# Side-chain substitutions in a minibinder against a nucleotidyl transferase domain protein

Target sequence: MASVQEIRQRLRGQRIETLRSSIEPLLAGKAGAEVWLFGSLARGDWDARSDVDLLAVAPDQSAADQLAEALLGACLADDVIGISQGSWLERQRGDDPWWRGICRDAIRLQPLQRP

Starting binder sequence: NPNIVSVREQRELMVRLLEDALREMEERGLTDTEKYKELKRMFEDSKEAFEEAKRRRAERRRRR

Here is the predicted structure of the unmutated complex.
Amino acid sequence: MASVQEIRQRLRGQRIETLRSSIEPLLAGKAGAEVWLFGSLARGDWDARSDVDLLAVAPDQSAADQLAEALLGACLADDVIGISQGSWLERQRGDDPWWRGICRDAIRLQPLQRP
Amino acid sequence: NPNIVSVREQRELMVRLLEDALREMEERGLTDTEKYKELKRMFEDSKEAFEEAKRRRAERRRRR
Repeated sequence: MASVQEIRQRLRGQRIETLRSSIEPLLAGKAGAEVWLFGSLARGDWDARSDVDLLAVAPDQSAADQLAEALLGACLADDVIGISQGSWLERQRGDDPWWRGICRDAIRLQPLQRP
Repeated sequence: NPNIVSVREQRELMVRLLEDALREMEERGLTDTEKYKELKRMFEDSKEAFEEAKRRRAERRRRR
């Protein structure tokens, strides 16, 4: 009989996999696009009240904003931050405490692509 | 797209999965167990969170 903690971990896994399958069609044909989960669901300390927070990454800010709007329009997240790839790399190397937390916890939702 | 599952649908699915687990334990007569009590609290919390999220989204739509 599974413990409550095991059930909770299974639910988290199912939510992440559901997000992965749901974003896949939105990423089709969008070279350089990435989607990352962050926040409490990504950290594993989530509860039933936690938001689903996504980061939409694309080659430039305009493309990132468009991807973020598509994710919100499909109701796949409570909040989405659109960020260019260059800015995302800068945040990963920077020292802003808020962004350090996001970078530490973020889970890439799209599968690795093999040319 | 039939493969896209919204956040609302994900929360509904979570509530339903917990309800099914509770129903299975009830059918087996396991309602006096600590696991059943914990799972029931988790189920009730999930239902409250789903309803709270619906209210907050409705409030956001009314704001400018």

The target was a polymerase nucleotidyl transferase domain-containing protein from Synechococcales, possibly a single domain of it. Its site comprised a helical N-terminal stretch bearing Ile7, Leu11 and Arg15, a segment from Trp46 to Val52, and a loop from Cys75 to Asp78. The 64-residue binder met these with an N-terminal loop and two helices.

All complexes were modeled, and the binding outcomes drawn from them were predictions rather than measurements. Each step mutated the binder and was compared with the parent sequence, the best design up to that point.

## Step 1: Phenylalanine in place of Val7

Val7, in the binder's first helix, nestled against target Val52, Leu76 and Ala77 and shared a backbone hydrogen bond with Cys75. The mutation was expected to hurt and was dropped. The variant could not be placed reliably on the target, perhaps because the ring was too large for this recess.

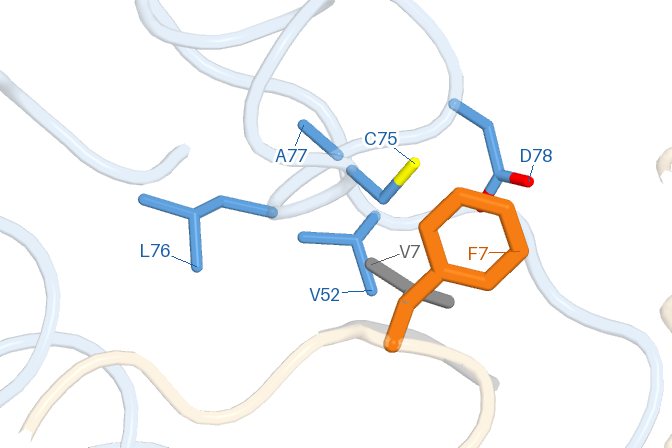
Phenylalanine (orange) in place of Val7 (gray), with target Val52 and Cys75 to Asp78 (blue). Only one of the repeated predictions is pictured each time, with dashes for its possible hydrogen bonds; some don't hold up in repeat predictions, and the text doesn't count them.

## Step 2: Glutamate in place of Arg57

Arg57, in the second helix, had no lasting contact with the target. Glutamate was expected to help greatly and was kept. It lay against target Cys75, while binder Arg56 gained a salt bridge to target Asp78 and binder Arg60 a hydrogen bond to the target's Ala77 backbone. An acid amid so many arginines may have eased repulsion and settled this end of the helix.

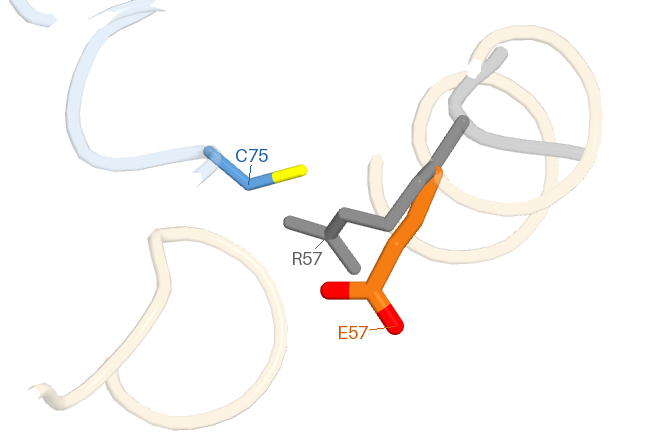
Glutamate in place of Arg57 beside target Cys75, with the old binder laid onto the new pose.

## Step 3: Serine in place of Asn3

Asn3, in the binder's opening loop, made a backbone hydrogen bond to target Ser22. Serine was expected to make little difference and was not adopted. It only grazed target Ser21, Ser22 and Pro25, suggesting that this position contributed little.

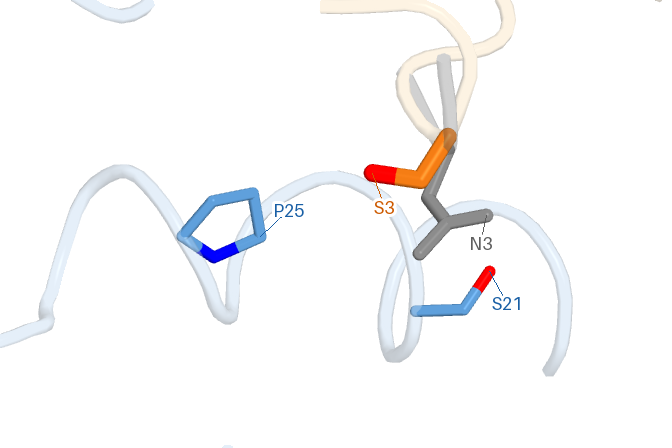
Serine in place of Asn3, with target Ser21 and Pro25.

## Step 4: Tyrosine in place of Ile4, valine of Ser6, methionine of Val7 and glutamate of Ala49

Ile4 touched target Pro25 and Leu76, Ser6 touched target Cys75, Val7 filled its recess, and Ala49 brushed target Ala48 and Arg49. Together the mutations were expected to hurt badly, and the parent sequence stood. No dependable complex emerged. Crowding at position 7 would agree with step 1, but the cause was not isolated.

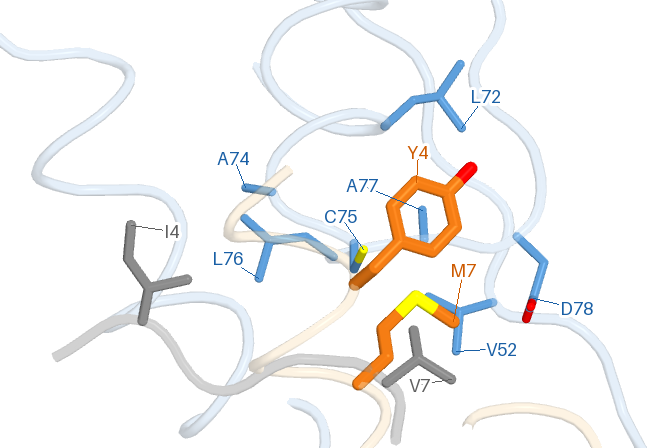
Methionine in place of Val7 and tyrosine in place of Ile4, laid onto the earlier pose near target Val52, Leu72 and Ala74 to Asp78.

## Step 5: Tyrosine in place of Lys35, phenylalanine of Glu38, glutamate of Met42 and glutamine of Glu57

Along the second helix, Lys35 contacted target Ala2 to Val4, Glu38 met target Val4, Met42 met target Arg8 and Trp46, and Glu57 met target Cys75. This set was expected to hurt severely and was discarded.

The binder shifted. Tyr35 lay on target Val4 and Arg8, Phe38 skimmed target Trp46, and Gln57 had no stable partner. Glu42 hydrogen-bonded to the target's Ala48 backbone but sat near its Asp47, so charge repulsion may have contributed.

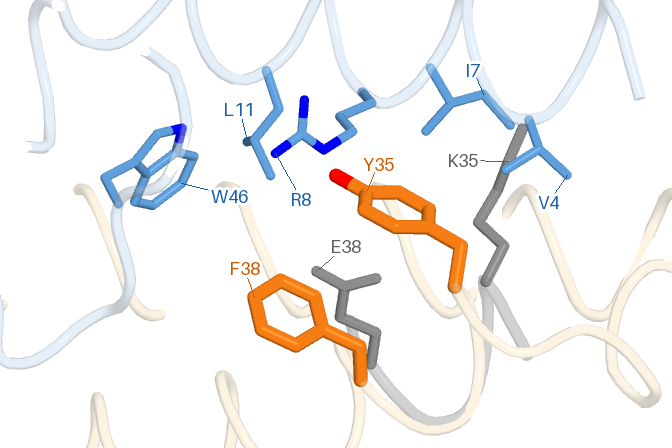
Tyrosine in place of Lys35 and phenylalanine in place of Glu38 near target Val4, Arg8 and Trp46, with the old binder laid onto the new pose.

## Step 6: Glutamine in place of Ile4, alanine of Leu17, tyrosine of Asp45 and serine of Arg56

Ile4 rested on target Pro25 and Leu76, and Leu17 on target Leu11. Asp45 and Arg56 formed salt bridges with target Arg49 and Asp78, respectively. The combination was expected neither to help nor to hurt and was left behind.

Gln4 met target Ser22 and Leu76, and Tyr45 covered target Asp47 to Arg49, whereas Ala17 scarcely reached the target and Ser56 lost contact. Gains and losses may have canceled.

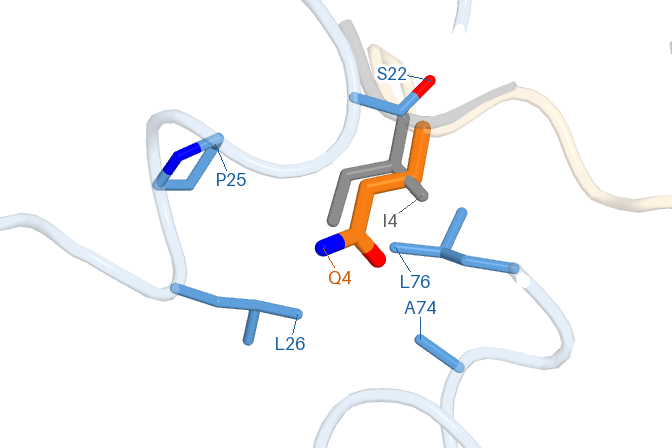
Glutamine in place of Ile4, with target Ser22, Pro25 and Leu76.

## Step 7: Tyrosine in place of Leu17

Leu17, midway along the first helix, leaned on target Leu11. Tyrosine was expected to help and entered the parent sequence. It reached target Ile7 as well as Leu11, probably covering more of that hydrophobic helix face.

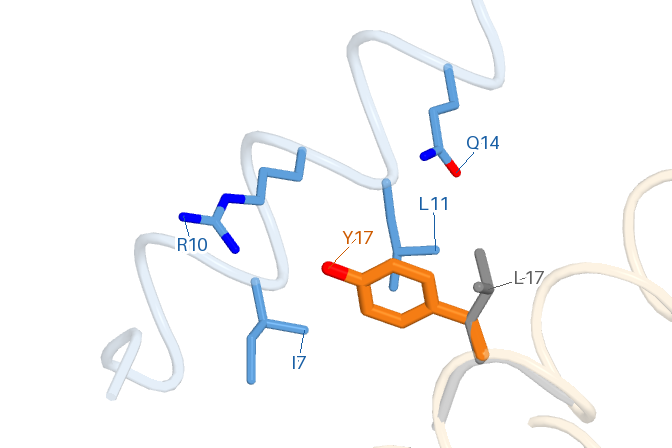
Tyrosine in place of Leu17, with target Ile7, Arg10, Leu11 and Gln14.

## Step 8: Methionine in place of Tyr17

The new tyrosine spanned target Ile7 and Leu11. Exchanging it for methionine was expected to hurt, so tyrosine stayed. Met17 touched target Leu11 and Gln14 but missed Ile7, supporting the idea that the ring's coverage mattered.

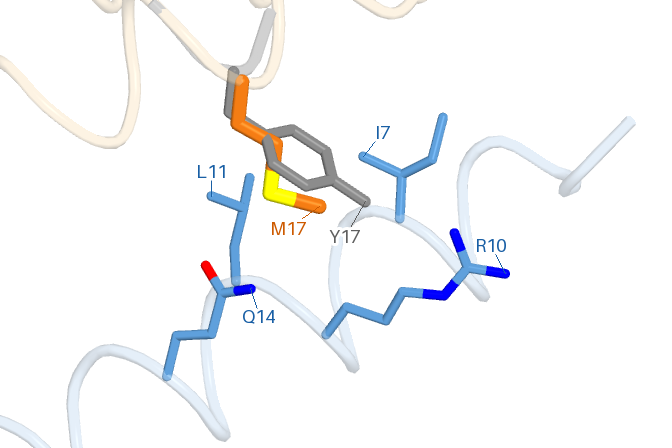
Methionine in place of Tyr17, with target Ile7, Arg10, Leu11 and Gln14.

## Step 9: Leucine in place of Met42

Met42 extended from the second helix to target Arg8 and Trp46. Leucine was expected to hurt and was rejected. It made only glancing contact with target Arg8 and Ala48, likely because its branched side chain lacked methionine's reach.

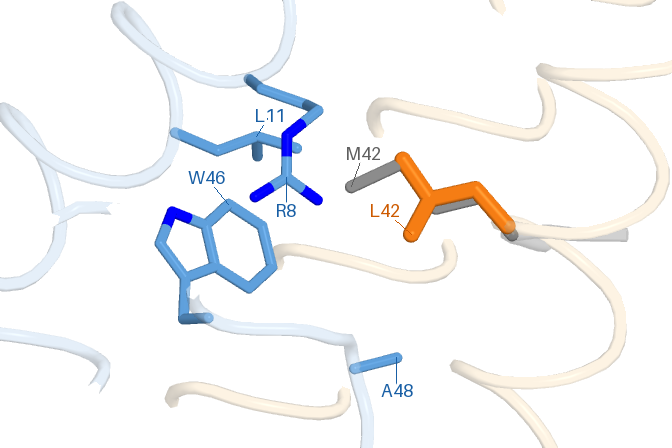
Leucine in place of Met42, with target Arg8, Leu11, Trp46 and Ala48.

## Step 10: Alanine in place of Val5, isoleucine of Arg11, and phenylalanine of both Asp45 and Glu57

Val5 contacted target Thr18 and Ser22, and Arg11 engaged the target's Asp78 and Ser50 backbone. Asp45 paired with target Arg49, and Glu57 touched target Cys75. These mutations were expected to hurt greatly, and none was retained. The binder's placement became uncertain; losing several charged contacts at once was a plausible cause.

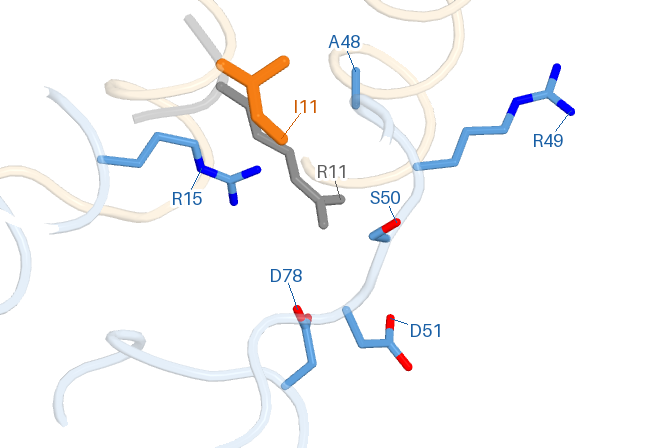
Isoleucine in place of Arg11, with target Arg15, Ala48 to Asp51, and Asp78.

## Step 11: Lysine in place of Arg11

Besides its bonds to target Ser50 and Asp78, Arg11 in the first helix lay near the like charge of target Arg15. Lysine was expected to help and was carried forward. It hydrogen-bonded to the target's Ala48 backbone, and binder Ala49 settled against target Ala48 and Arg49. With the salt bridge gone and the like charge still close, the contacts did not clearly explain the gain.

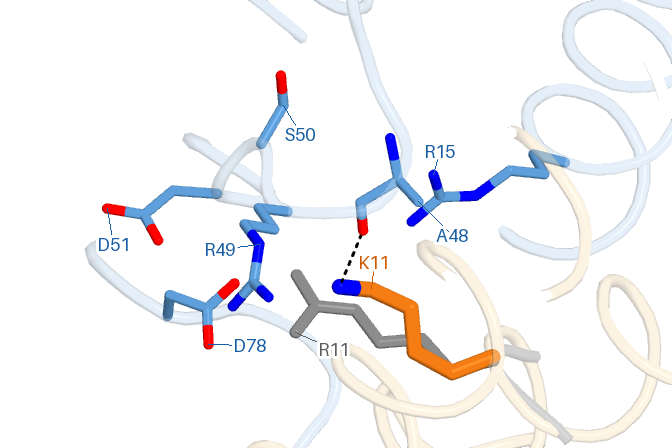
Lysine in place of Arg11, with target Arg15, Ala48 to Asp51, and Asp78.

## Step 12: Alanine in place of Arg62

Arg62, near the binder's C terminus, had no regular target partner. No appreciable change was expected from alanine, and the parent sequence was retained. Alanine also found no partner, consistent with a position outside the interface.

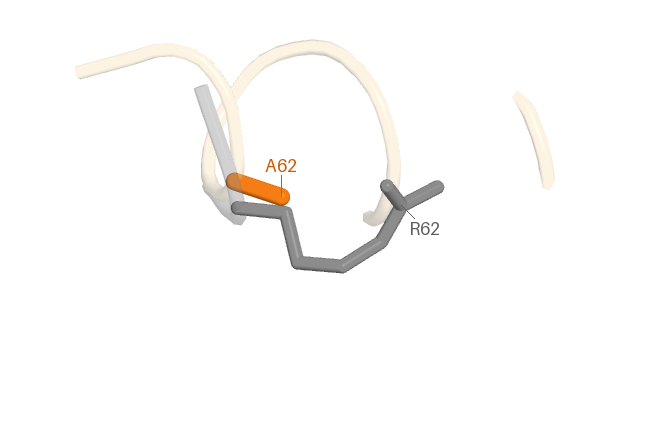
Alanine in place of Arg62, with no target residue near enough to draw.

## Step 13: Methionine in place of Leu13

Leu13, in the first helix, made no persistent target contact. The mutation was expected to be neutral and was set aside. Methionine just reached target Thr18, apparently too lightly to matter.

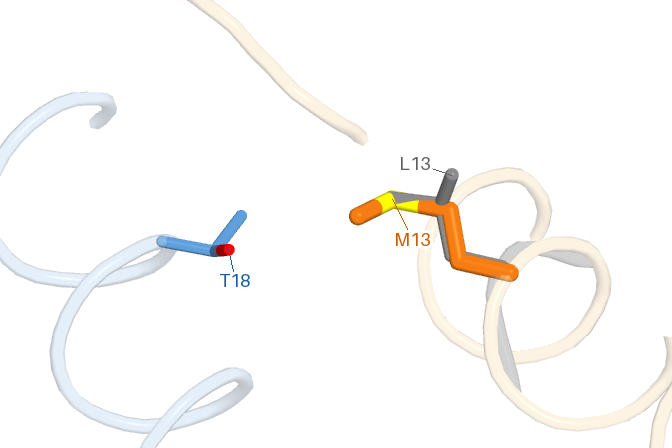
Methionine in place of Leu13, with target Thr18.

## Step 14: Asparagine in place of Gln10

Gln10, in the same helix, lay against target Thr18 and Leu19. Shortening it was expected to change little, so glutamine remained. Asn10 touched target Arg15 and hydrogen-bonded to Thr18, perhaps an even trade.

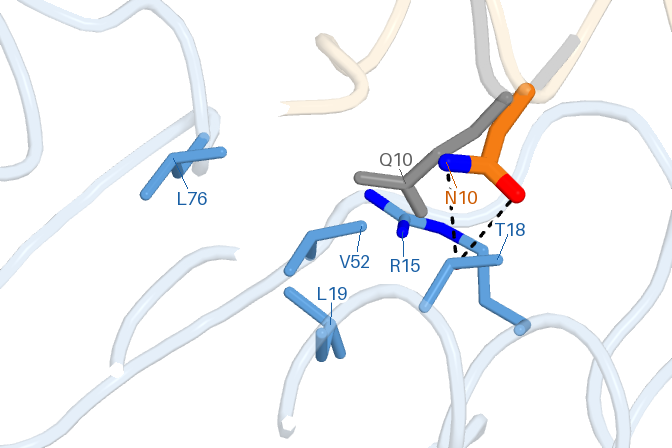
Asparagine in place of Gln10, with target Arg15, Thr18 and Leu19.

## Step 15: Asparagine in place of Val7, isoleucine of Glu24, glycine of Glu48 and leucine of Ala49

Val7 occupied its recess, Glu24 touched target Met1, Glu48 formed a salt bridge with target Arg49, and Ala49 met target Ala48 and Arg49. The group was expected to hurt sharply and was dropped. No trustworthy bound arrangement resulted. A polar amide in the hydrophobic recess and a helix-weakening glycine were both possible reasons.

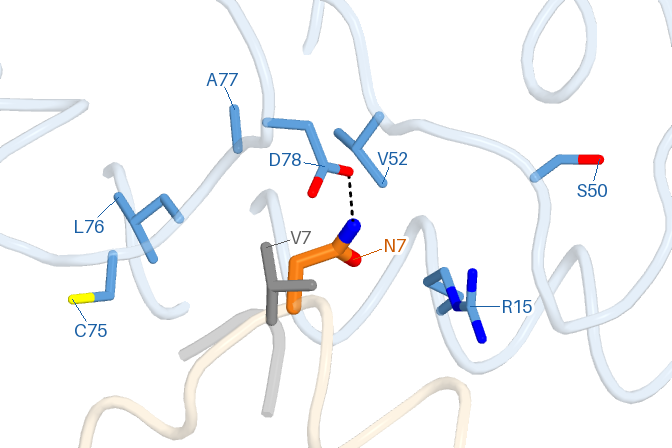
Asparagine in place of Val7, with target Val52 and Cys75 to Asp78.

## Step 16: Alanine in place of Arg8, methionine of Leu13, aspartate of Met14 and glutamine of Arg64

Binder Arg8 and Leu13 lacked stable target contacts, Met14 lay among target Leu11, Trp46 and Ala48, and the terminal Arg64 grazed target Gly73. Jointly the mutations were expected to help, and all four were kept.

Asp14 still touched target Leu11 and formed a salt bridge with target Arg15, whose charge no longer lay close to binder Lys11. Met13 met target Gln14 and Thr18, Gln64 hydrogen-bonded to the target's Gly73 backbone, and Ala8 remained unengaged. Better charge pairing was a plausible reason, although no mutation could be credited individually; Met13 alone had been neutral.

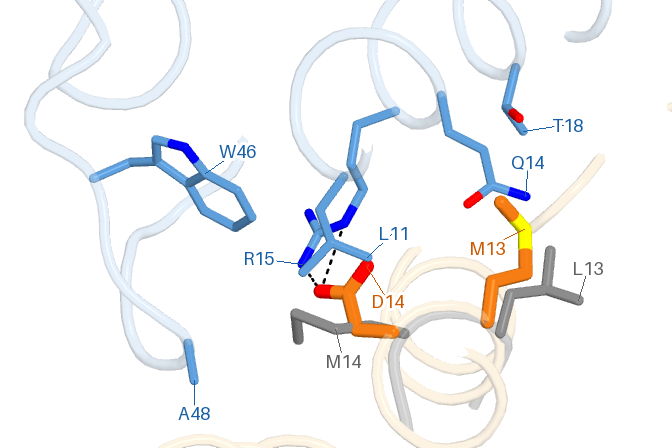
Aspartate in place of Met14 and methionine in place of Leu13, with target Leu11, Gln14, Arg15 and Thr18.

## Step 17: Phenylalanine in place of Ala49

Ala49, in the second helix, sat against target Ala48. The larger residue was expected to hurt, and alanine stayed. Phe49 touched target Ala48 and Arg49, but binder Glu48 lost its salt bridge to that arginine. The ring may have disturbed a close fit.

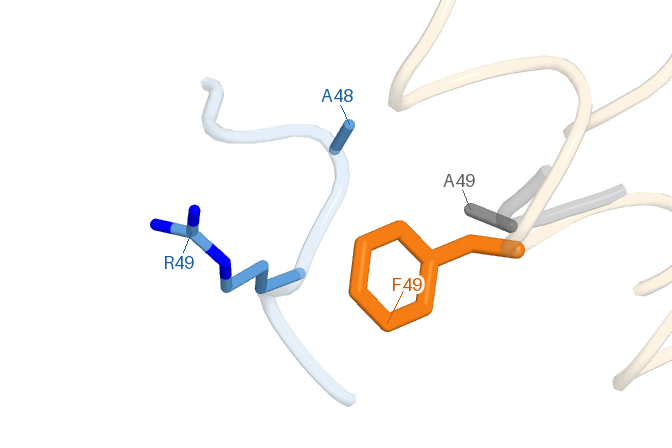
Phenylalanine in place of Ala49, with target Ala48 and Arg49.

## Step 18: Methionine in place of Ile4

Ile4, in the opening loop, contacted target Pro25 and Leu76. Methionine was expected to perform about equally and was not taken up. It lay on target Pro25 and Leu26, seemingly swapping one hydrophobic contact for another.

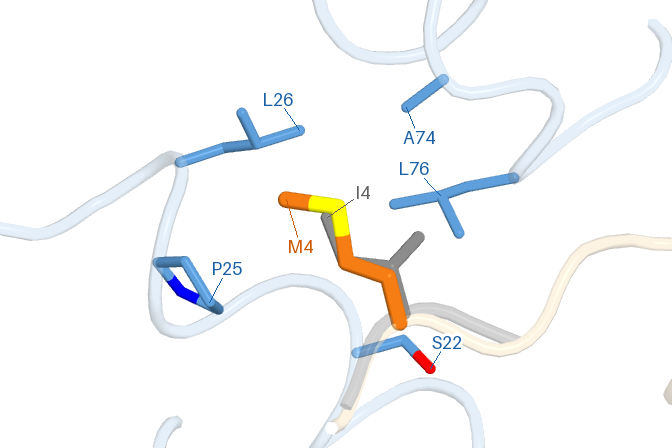
Methionine in place of Ile4, with target Pro25, Leu26 and Leu76.

## Step 19: Asparagine in place of Ile4

Ile4 still rested on target Pro25 and Leu76. Asparagine was expected neither to help nor to hurt, leaving the parent sequence unchanged. It touched target Ala74 and Leu76 and hydrogen-bonded to the Ala74 backbone, which may have offset the lost hydrophobic contact.

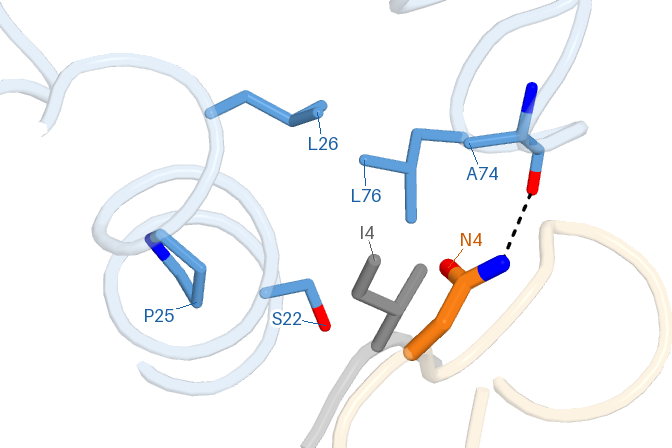
Asparagine in place of Ile4, with target Pro25, Ala74 and Leu76.

## The final design and the target's preferences

The best design came from step 16 and was predicted to bind far better than the starting one. It carried Ala8, Lys11, Met13, Asp14, Tyr17, Glu57 and Gln64.

Final binder sequence: NPNIVSVAEQKEMDVRYLEDALREMEERGLTDTEKYKELKRMFEDSKEAFEEAKRREAERRRRQ

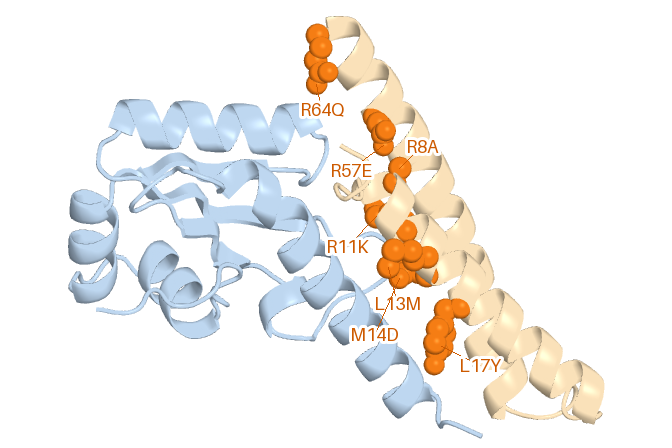
The final complex, with the target pale blue, the binder pale orange and side chains that differ from the start as orange spheres.

In the binder's first helix, the predictions favored compact, hydrophobic valine at position 7, against target Val52, Leu76 and Ala77. They preferred tyrosine to leucine or methionine at 17, over target Ile7 and Leu11, and lysine to arginine at 11. Aspartate at 14, facing target Arg15, was favored as part of a group.

In the second helix, they favored long, flexible methionine at 42 against target Arg8, small alanine at 49 against target Ala48, and glutamate rather than arginine at 57 beside target Cys75. Acids at 45 and 48 paired with target Arg49, and binder Arg56 with target Asp51 and Asp78, although none was tested alone.

Binder positions 3, 4, 10, 13 and 62 tolerated the single mutations tried. The predictions argued against bulky rings at 7 or 49, leucine at 42 and, less certainly, a polar residue at 7 or an acid near target Asp47.